The target is a DUF2441 domain-containing protein from Brucella, possibly a single domain of it. Its site combines helices, strands and loops, offering hydrophobic side chains, charged groups and exposed backbone to a 76-residue minibinder.

Target: MQLRPATYWHLASRNSLIFNNAHFAKGYVQSISAIAVGEMAGCTTLYAAAGAEQRKEDIFETVRAKRFPHLPSRSKALFCFNSRVDAERAYIEWFNGANKELVELSIAEDAVIHTADSRLLNAAESEWENRANLYWTGASTDDPLFETIVHGHVFFPGWQEKPFGMLDPRQFRPA

Starting binder: LKIKIDINEEVKKLVDFAIDKLRKSGVEINDDIANFLAKNLKIINAKAKDPARKIELAGKVANQVMITMDDAERPR

Folding the sequences together gives this model.
Amino acid sequence: MQLRPATYWHLASRNSLIFNNAHFAKGYVQSISAIAVGEMAGCTTLYAAAGAEQRKEDIFETVRAKRFPHLPSRSKALFCFNSRVDAERAYIEWFNGANKELVELSIAEDAVIHTADSRLLNAAESEWENRANLYWTGASTDDPLFETIVHGHVFFPGWQEKPFGMLDPRQFRPA
Amino acid sequence: LKIKIDINEEVKKLVDFAIDKLRKSGVEINDDIANFLAKNLKIINAKAKDPARKIELAGKVANQVMITMDDAERPR
């Protein structure tokens, strides 16, 4: 599998189980969008199901599906950052500088990605459709905090090291 | 746990299977996870060809909880 030369960043809880999956898959993790075919068509992620702002996410997805259908859906993608600086800012701003680890990853060359300003989500409901159009075009606010969403494979180069938070690799195997 | 959609007994058994698997992996089950499982396993139950395949795919859906838990903590 060919990897993009750029480095990407993920904020993970110390006990994140994504690394158990990466460890037993030789470093690779695949977005649900890449497996949501056939019998799994229509399946989405826990991000899509998690509590708040379902109407905001529905509006953003409606704009994508209508005008940008080739871009990854936020409801089926993996999330990361295209710079260490923005990941560190998110660590401070979103998590109060606590309980996360900053982890490098690579994205497969054949993955479909979109990088957008996460600040665009911070708006009143009357602005959500306009903000969604800006998000999918890649427009930025005056002080952007960029996020990258991925359809396809990501690779964690540290996969052979003991995953942080893992006590026994066999204890945390998928399936 | 409060599931907001209608699920039949077959889907409920798949949800219970996935919950058990996640608990054994150390995941605390909340309403968001339960509704995630109900929604996705309802799709699989409608489309998969036989019971063994349904269980196999239910395992993959449970695995997506573990893969996307950190993403679910992002602000909206």

All structures and outcomes here are computed, not measured. Each round edits the parent, the best binder so far.

## Round 1

With Lys60 to Thr and Ala72 to Leu, the binder is predicted to bind worse. Both helix 3 positions keep their partners, target Met40 and Leu46 respectively, but binder Asp71 loses its hydrogen bond to the target Phe79 backbone. The bulkier leucine may displace this stretch.

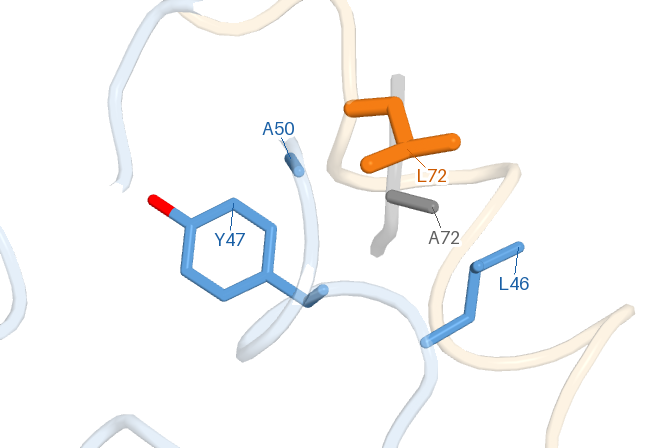
Ala72 to Leu near Leu46, Tyr47 and Ala50, with the old side chain gray, the new one orange and target residues blue. Only one of the repeated predictions is pictured each time, with dashes for its possible hydrogen bonds; the text goes by what most predictions agree on, which may be fewer bonds.

## Round 2

Asn40 to Gln and Pro75 to Lys come out behind in the prediction. Gln40 preserves the hydrogen bond to the target Thr44 backbone, and Lys75 adds a backbone bond with target Trp94. However, binder Arg74 now approaches the target's own Arg74, a possible source of repulsion.

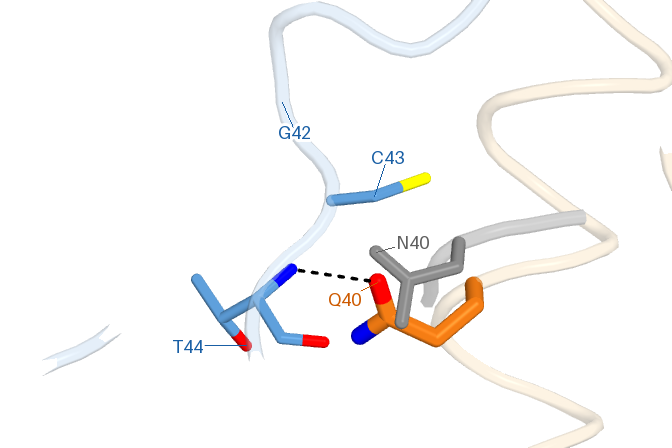
Asn40 to Gln beside target Gly42, Cys43 and Thr44.

## Round 3

For Phe36 to Gln and Ile67 to Gln, the predicted effect is positive, and both carry forward. Gln36, in helix 2, keeps the phenylalanine's packing partners and adds hydrogen bonds to the backbone of target Thr44 and Thr45. Gln67 still lies against target Ile18 and Val29 while bonding to the Gln30 backbone. Satisfying exposed backbone may explain the gain.

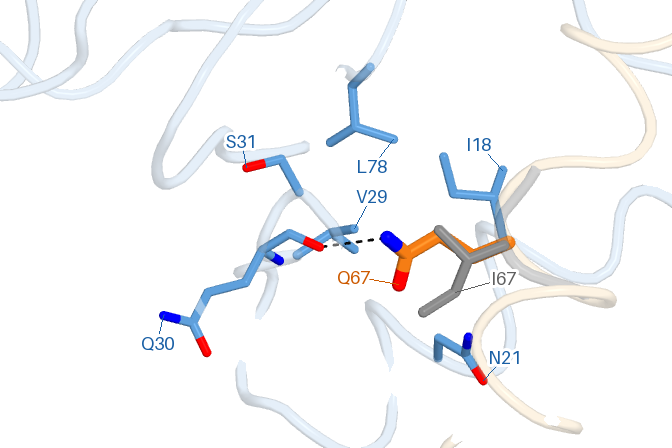
Ile67 to Gln among target Ile18, Asn21, Val29 and Gln30.

## Round 4

Asp32 to Asn with Lys39 to Phe is predicted to bind far worse, yielding no reliable placement on the target. The original helix 2 residues only graze the site, so their contacts do not explain the loss.

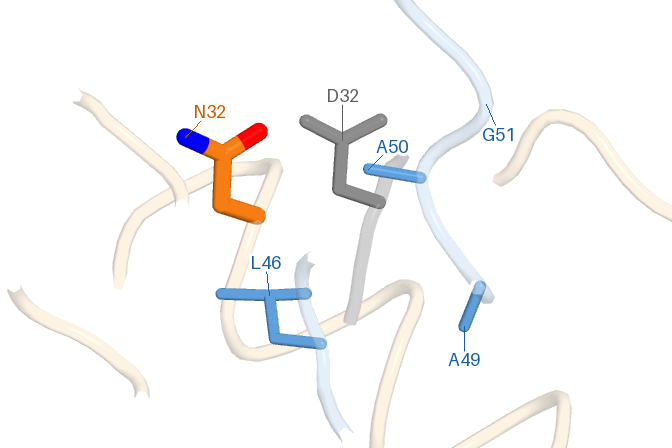
Asp32 to Asn near target Leu46, Ala49, Ala50 and Gly51.

## Round 5

The prediction puts Asp32 to Glu and Gln36 to Thr behind the parent. The longer Glu32 reaches target Ala50, but Thr36 gives up the backbone hydrogen bonds at target Thr44 and Thr45. Neither edit's share is isolated.

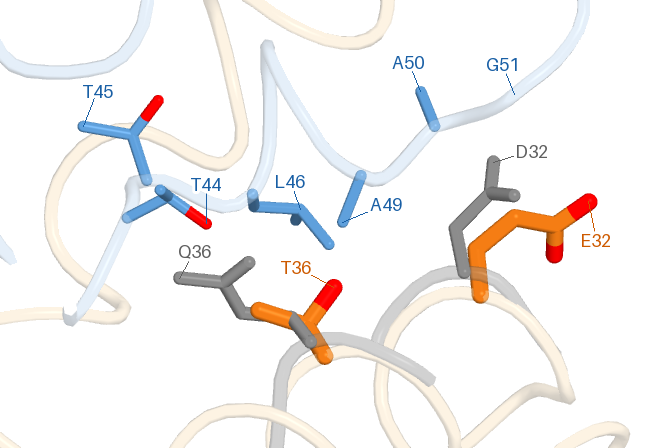
Gln36 to Thr and Asp32 to Glu near target Thr44, Thr45, Leu46 and Ala50.

## Round 6

Met69 to Lys and Arg74 to Asn have a strongly negative predicted effect, leaving the binder's position uncertain. In the parent, Met69 rests on target Leu46, while Arg74, in the terminal loop, lies against target Phe79 and Trp94 and forms a salt bridge with Glu147. The edits plausibly put charge on a hydrophobic surface and remove it where it has a partner.

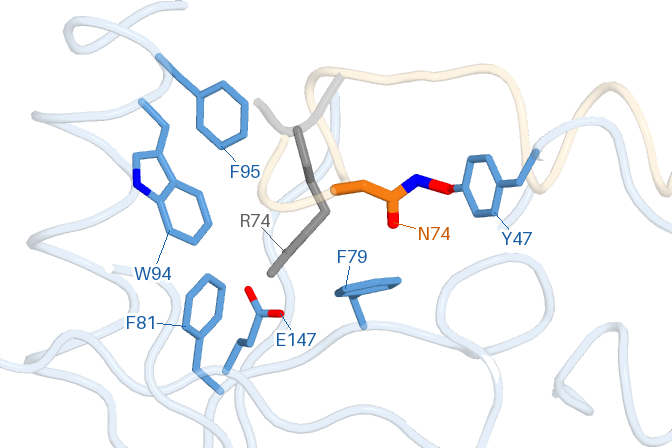
Arg74 to Asn near target Phe79, Trp94 and Glu147.

## Round 7

Ile33 to Val and Arg74 to Leu come out far behind in the prediction. Val33 retains target Leu46. Leu74 touches target Tyr47 and Trp94 but loses Phe79 and the Glu147 salt bridge, suggesting that hydrophobic packing alone cannot replace arginine.

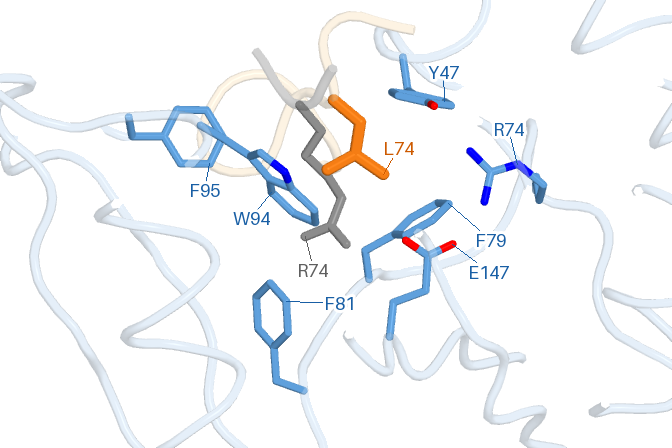
Arg74 to Leu among target Tyr47, Phe79, Trp94 and Glu147.

## Round 8

With Ser25 to Ala and Ile44 to Val, the design is predicted to bind better and becomes the parent. Ala25 meets target Leu167, and its helix 1 neighbors Lys21 and Leu22 engage target Arg173 and Phe172. Val44 largely withdraws from target Met40 and Cys43, so the gain may come from helix 1.

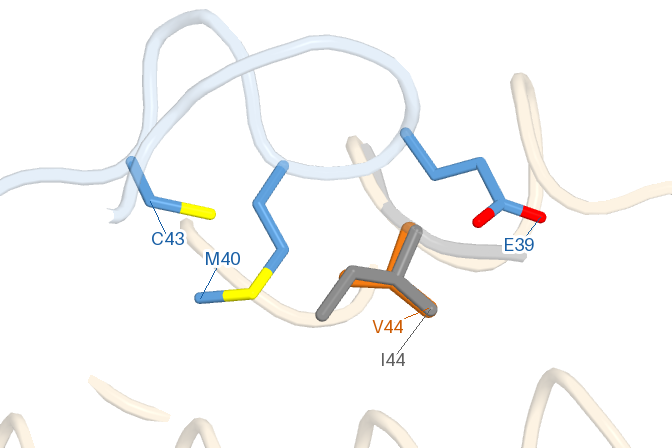
Ile44 to Val near target Glu39, Met40 and Cys43.

## Round 9

The predicted effect of Thr68 to Asn and Glu73 to Leu is strongly negative. Asn68 loses the hydrogen bond to the target Leu46 backbone, and uncharged Leu73 cannot pair with target Lys100. The binder shifts, and helix 1 leaves target Phe172 and Arg173.

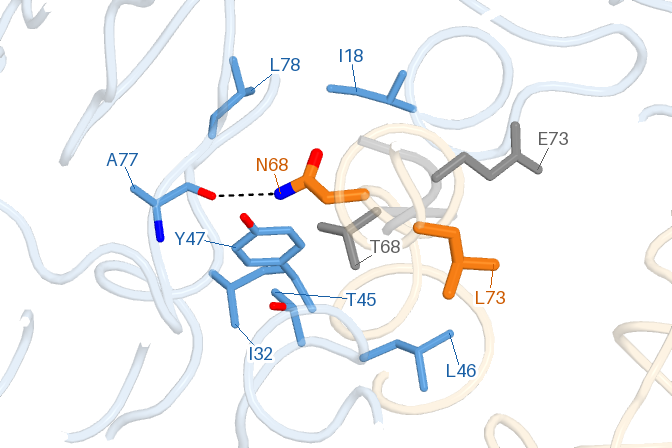
Thr68 to Asn and Glu73 to Leu near target Thr45, Leu46 and Tyr47.

## Round 10

Gln36 to Ser and Thr68 to Ser come out ahead in the prediction, and both are retained. Ser68 keeps threonine's packing on target Thr45 and its bond to the Leu46 backbone. Ser36 touches only target Leu46, so the glutamine's hydrogen bonds appear dispensable. The contacts do not explain the improvement.

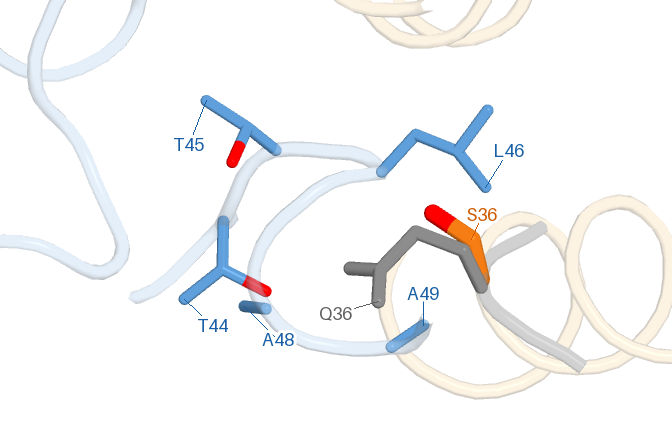
Gln36 to Ser beside target Thr44, Thr45, Leu46 and Ala49.

## Round 11

A binder with Ile43 to Gln and Asp71 to Ser is predicted to bind far worse. Gln43 loses the isoleucine's packing on target Gly42 and Cys43. Ser71 still touches target Phe79 but no longer bonds to its backbone, perhaps for lack of reach.

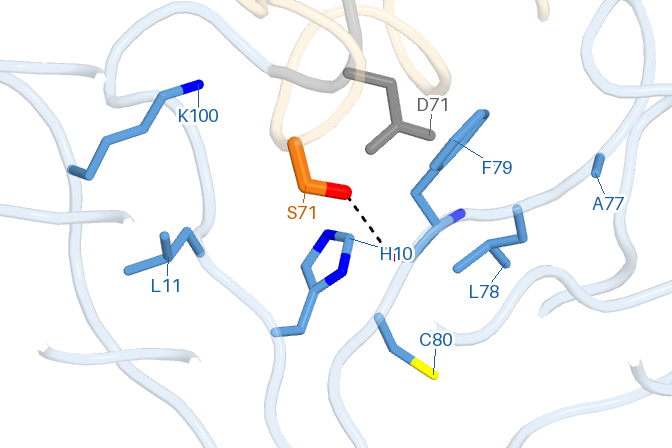
Asp71 to Ser near target Leu78, Phe79 and Lys100.

## Round 12

Asn40 to Asp and Gln64 to Ser fall far behind in the prediction. Asp40 loses the hydrogen bond to the target Thr44 backbone, possibly because it lacks the amide donor of asparagine and glutamine. The short Ser64 only brushes target Ile32 and Ile35, against which glutamine packed.

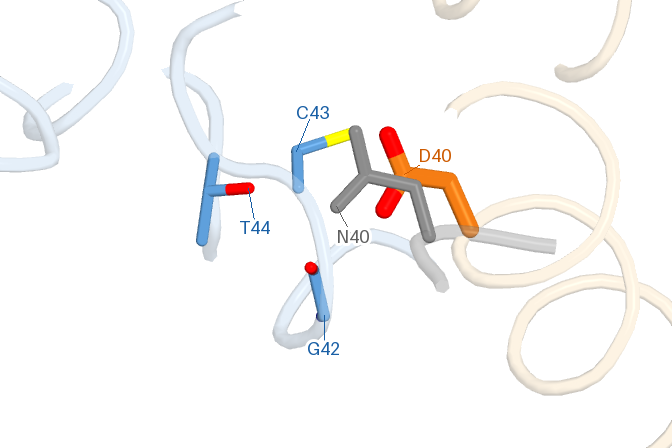
Asn40 to Asp beside target Gly42, Cys43 and Thr44.

## Round 13

For Asp70 to Glu and Arg74 to Met, the predicted effect is strongly negative. Glu70 keeps hydrogen bonds to target Ser13 and Ser16 but loses the Lys100 salt bridge. Met74 contacts target Trp94 and Phe95 but, like leucine, cannot pair with Glu147. Binder Arg76 also moves near target Arg74, bringing like charges together.

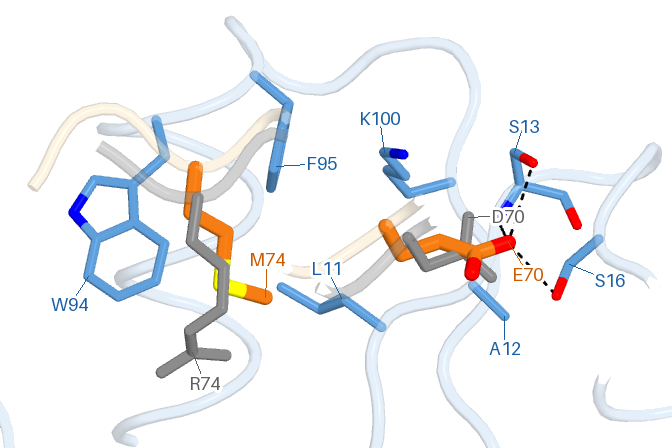
Asp70 to Glu and Arg74 to Met near target Ser13, Ser16, Trp94 and Lys100.

## Round 14

Ser36 to Ala with Ala48 to Ile is predicted to bind worse. Ala36 trades target Leu46 for Ala49, and Ile48, in a loop, reaches target Met40. Neighboring binder Lys47 loses its bond to the target Ala41 backbone, perhaps displaced by the added bulk.

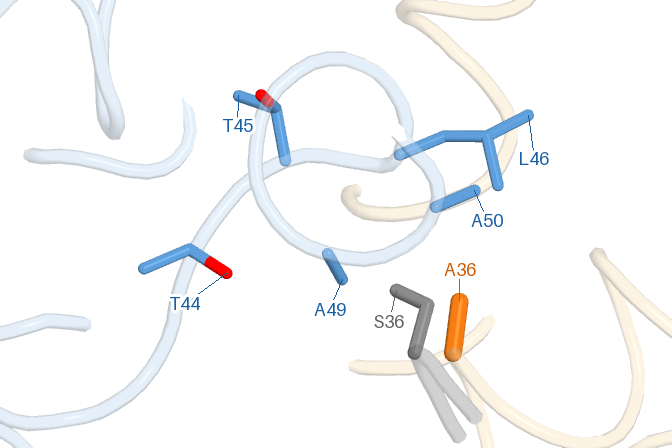
Ser36 to Ala near target Thr45, Leu46 and Ala49.

## Round 15

Ala25 to Ser and Gln67 to Ile, both reversions, leave predicted binding about unchanged, and the parent stays. Position 25 is peripheral either way. Ile67 keeps packing on target Ile18 and Val29 without glutamine's hydrogen bonds to Asn21 and Gln30. Unless the edits cancel, neither position is decisive here.

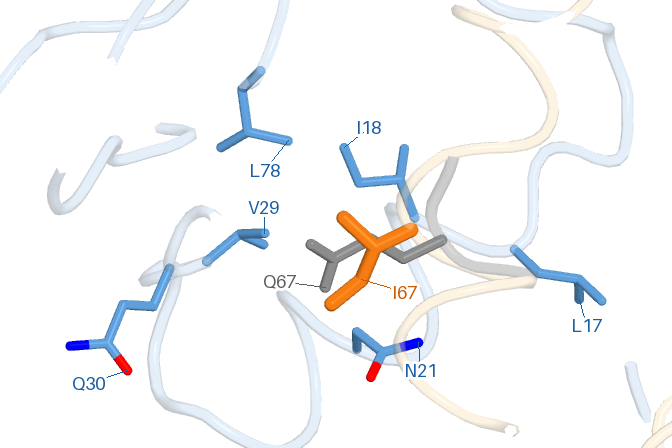
Gln67 to Ile among target Ile18, Asn21, Val29 and Gln30.

## Final design and target preferences

The best design, from round 10, carries Ala25, Ser36, Val44, Gln67 and Ser68. It has a confidently modelled interface and is predicted to bind far better than the start.

Final binder: LKIKIDINEEVKKLVDFAIDKLRKAGVEINDDIANSLAKNLKIVNAKAKDPARKIELAGKVANQVMQSMDDAERPR

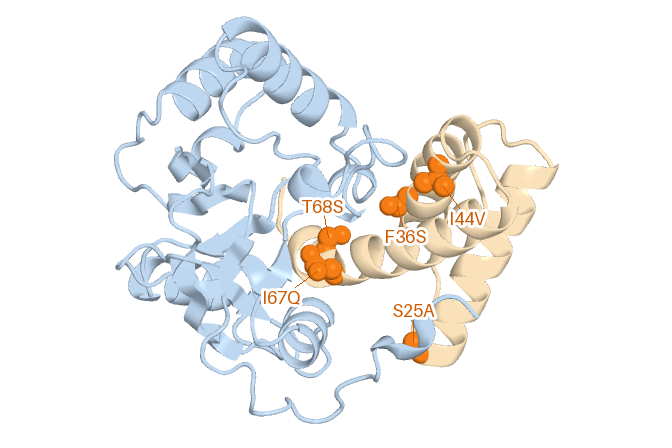
The final complex, with the target pale blue, the binder pale orange and side chains that differ from the start as orange spheres.

Because edits came in pairs, single-position preferences are inferences. The predictions favor preserving the charged end of helix 3 and its tail: binder Asp70 and Glu73 paired with target Lys100, Asp71 bonded to the target Phe79 backbone, and Arg74 spanning the target's aromatic rings to Glu147. Every design replacing that arginine is predicted to bind far worse.

Along the target stretch from Gly42 to Leu46, the predictions favor binder Ile43 for packing, Asn40 and a small hydroxyl at 68 for backbone hydrogen bonds, and serine at 36. Binder Gln64 supplies the length to reach target Ile32 and Ile35, while position 67 accepts glutamine or isoleucine. The changes to avoid are those that remove paired charges, bring positive charge toward target Arg74, put charge at binder 69, or add bulk at binder 48 or 72.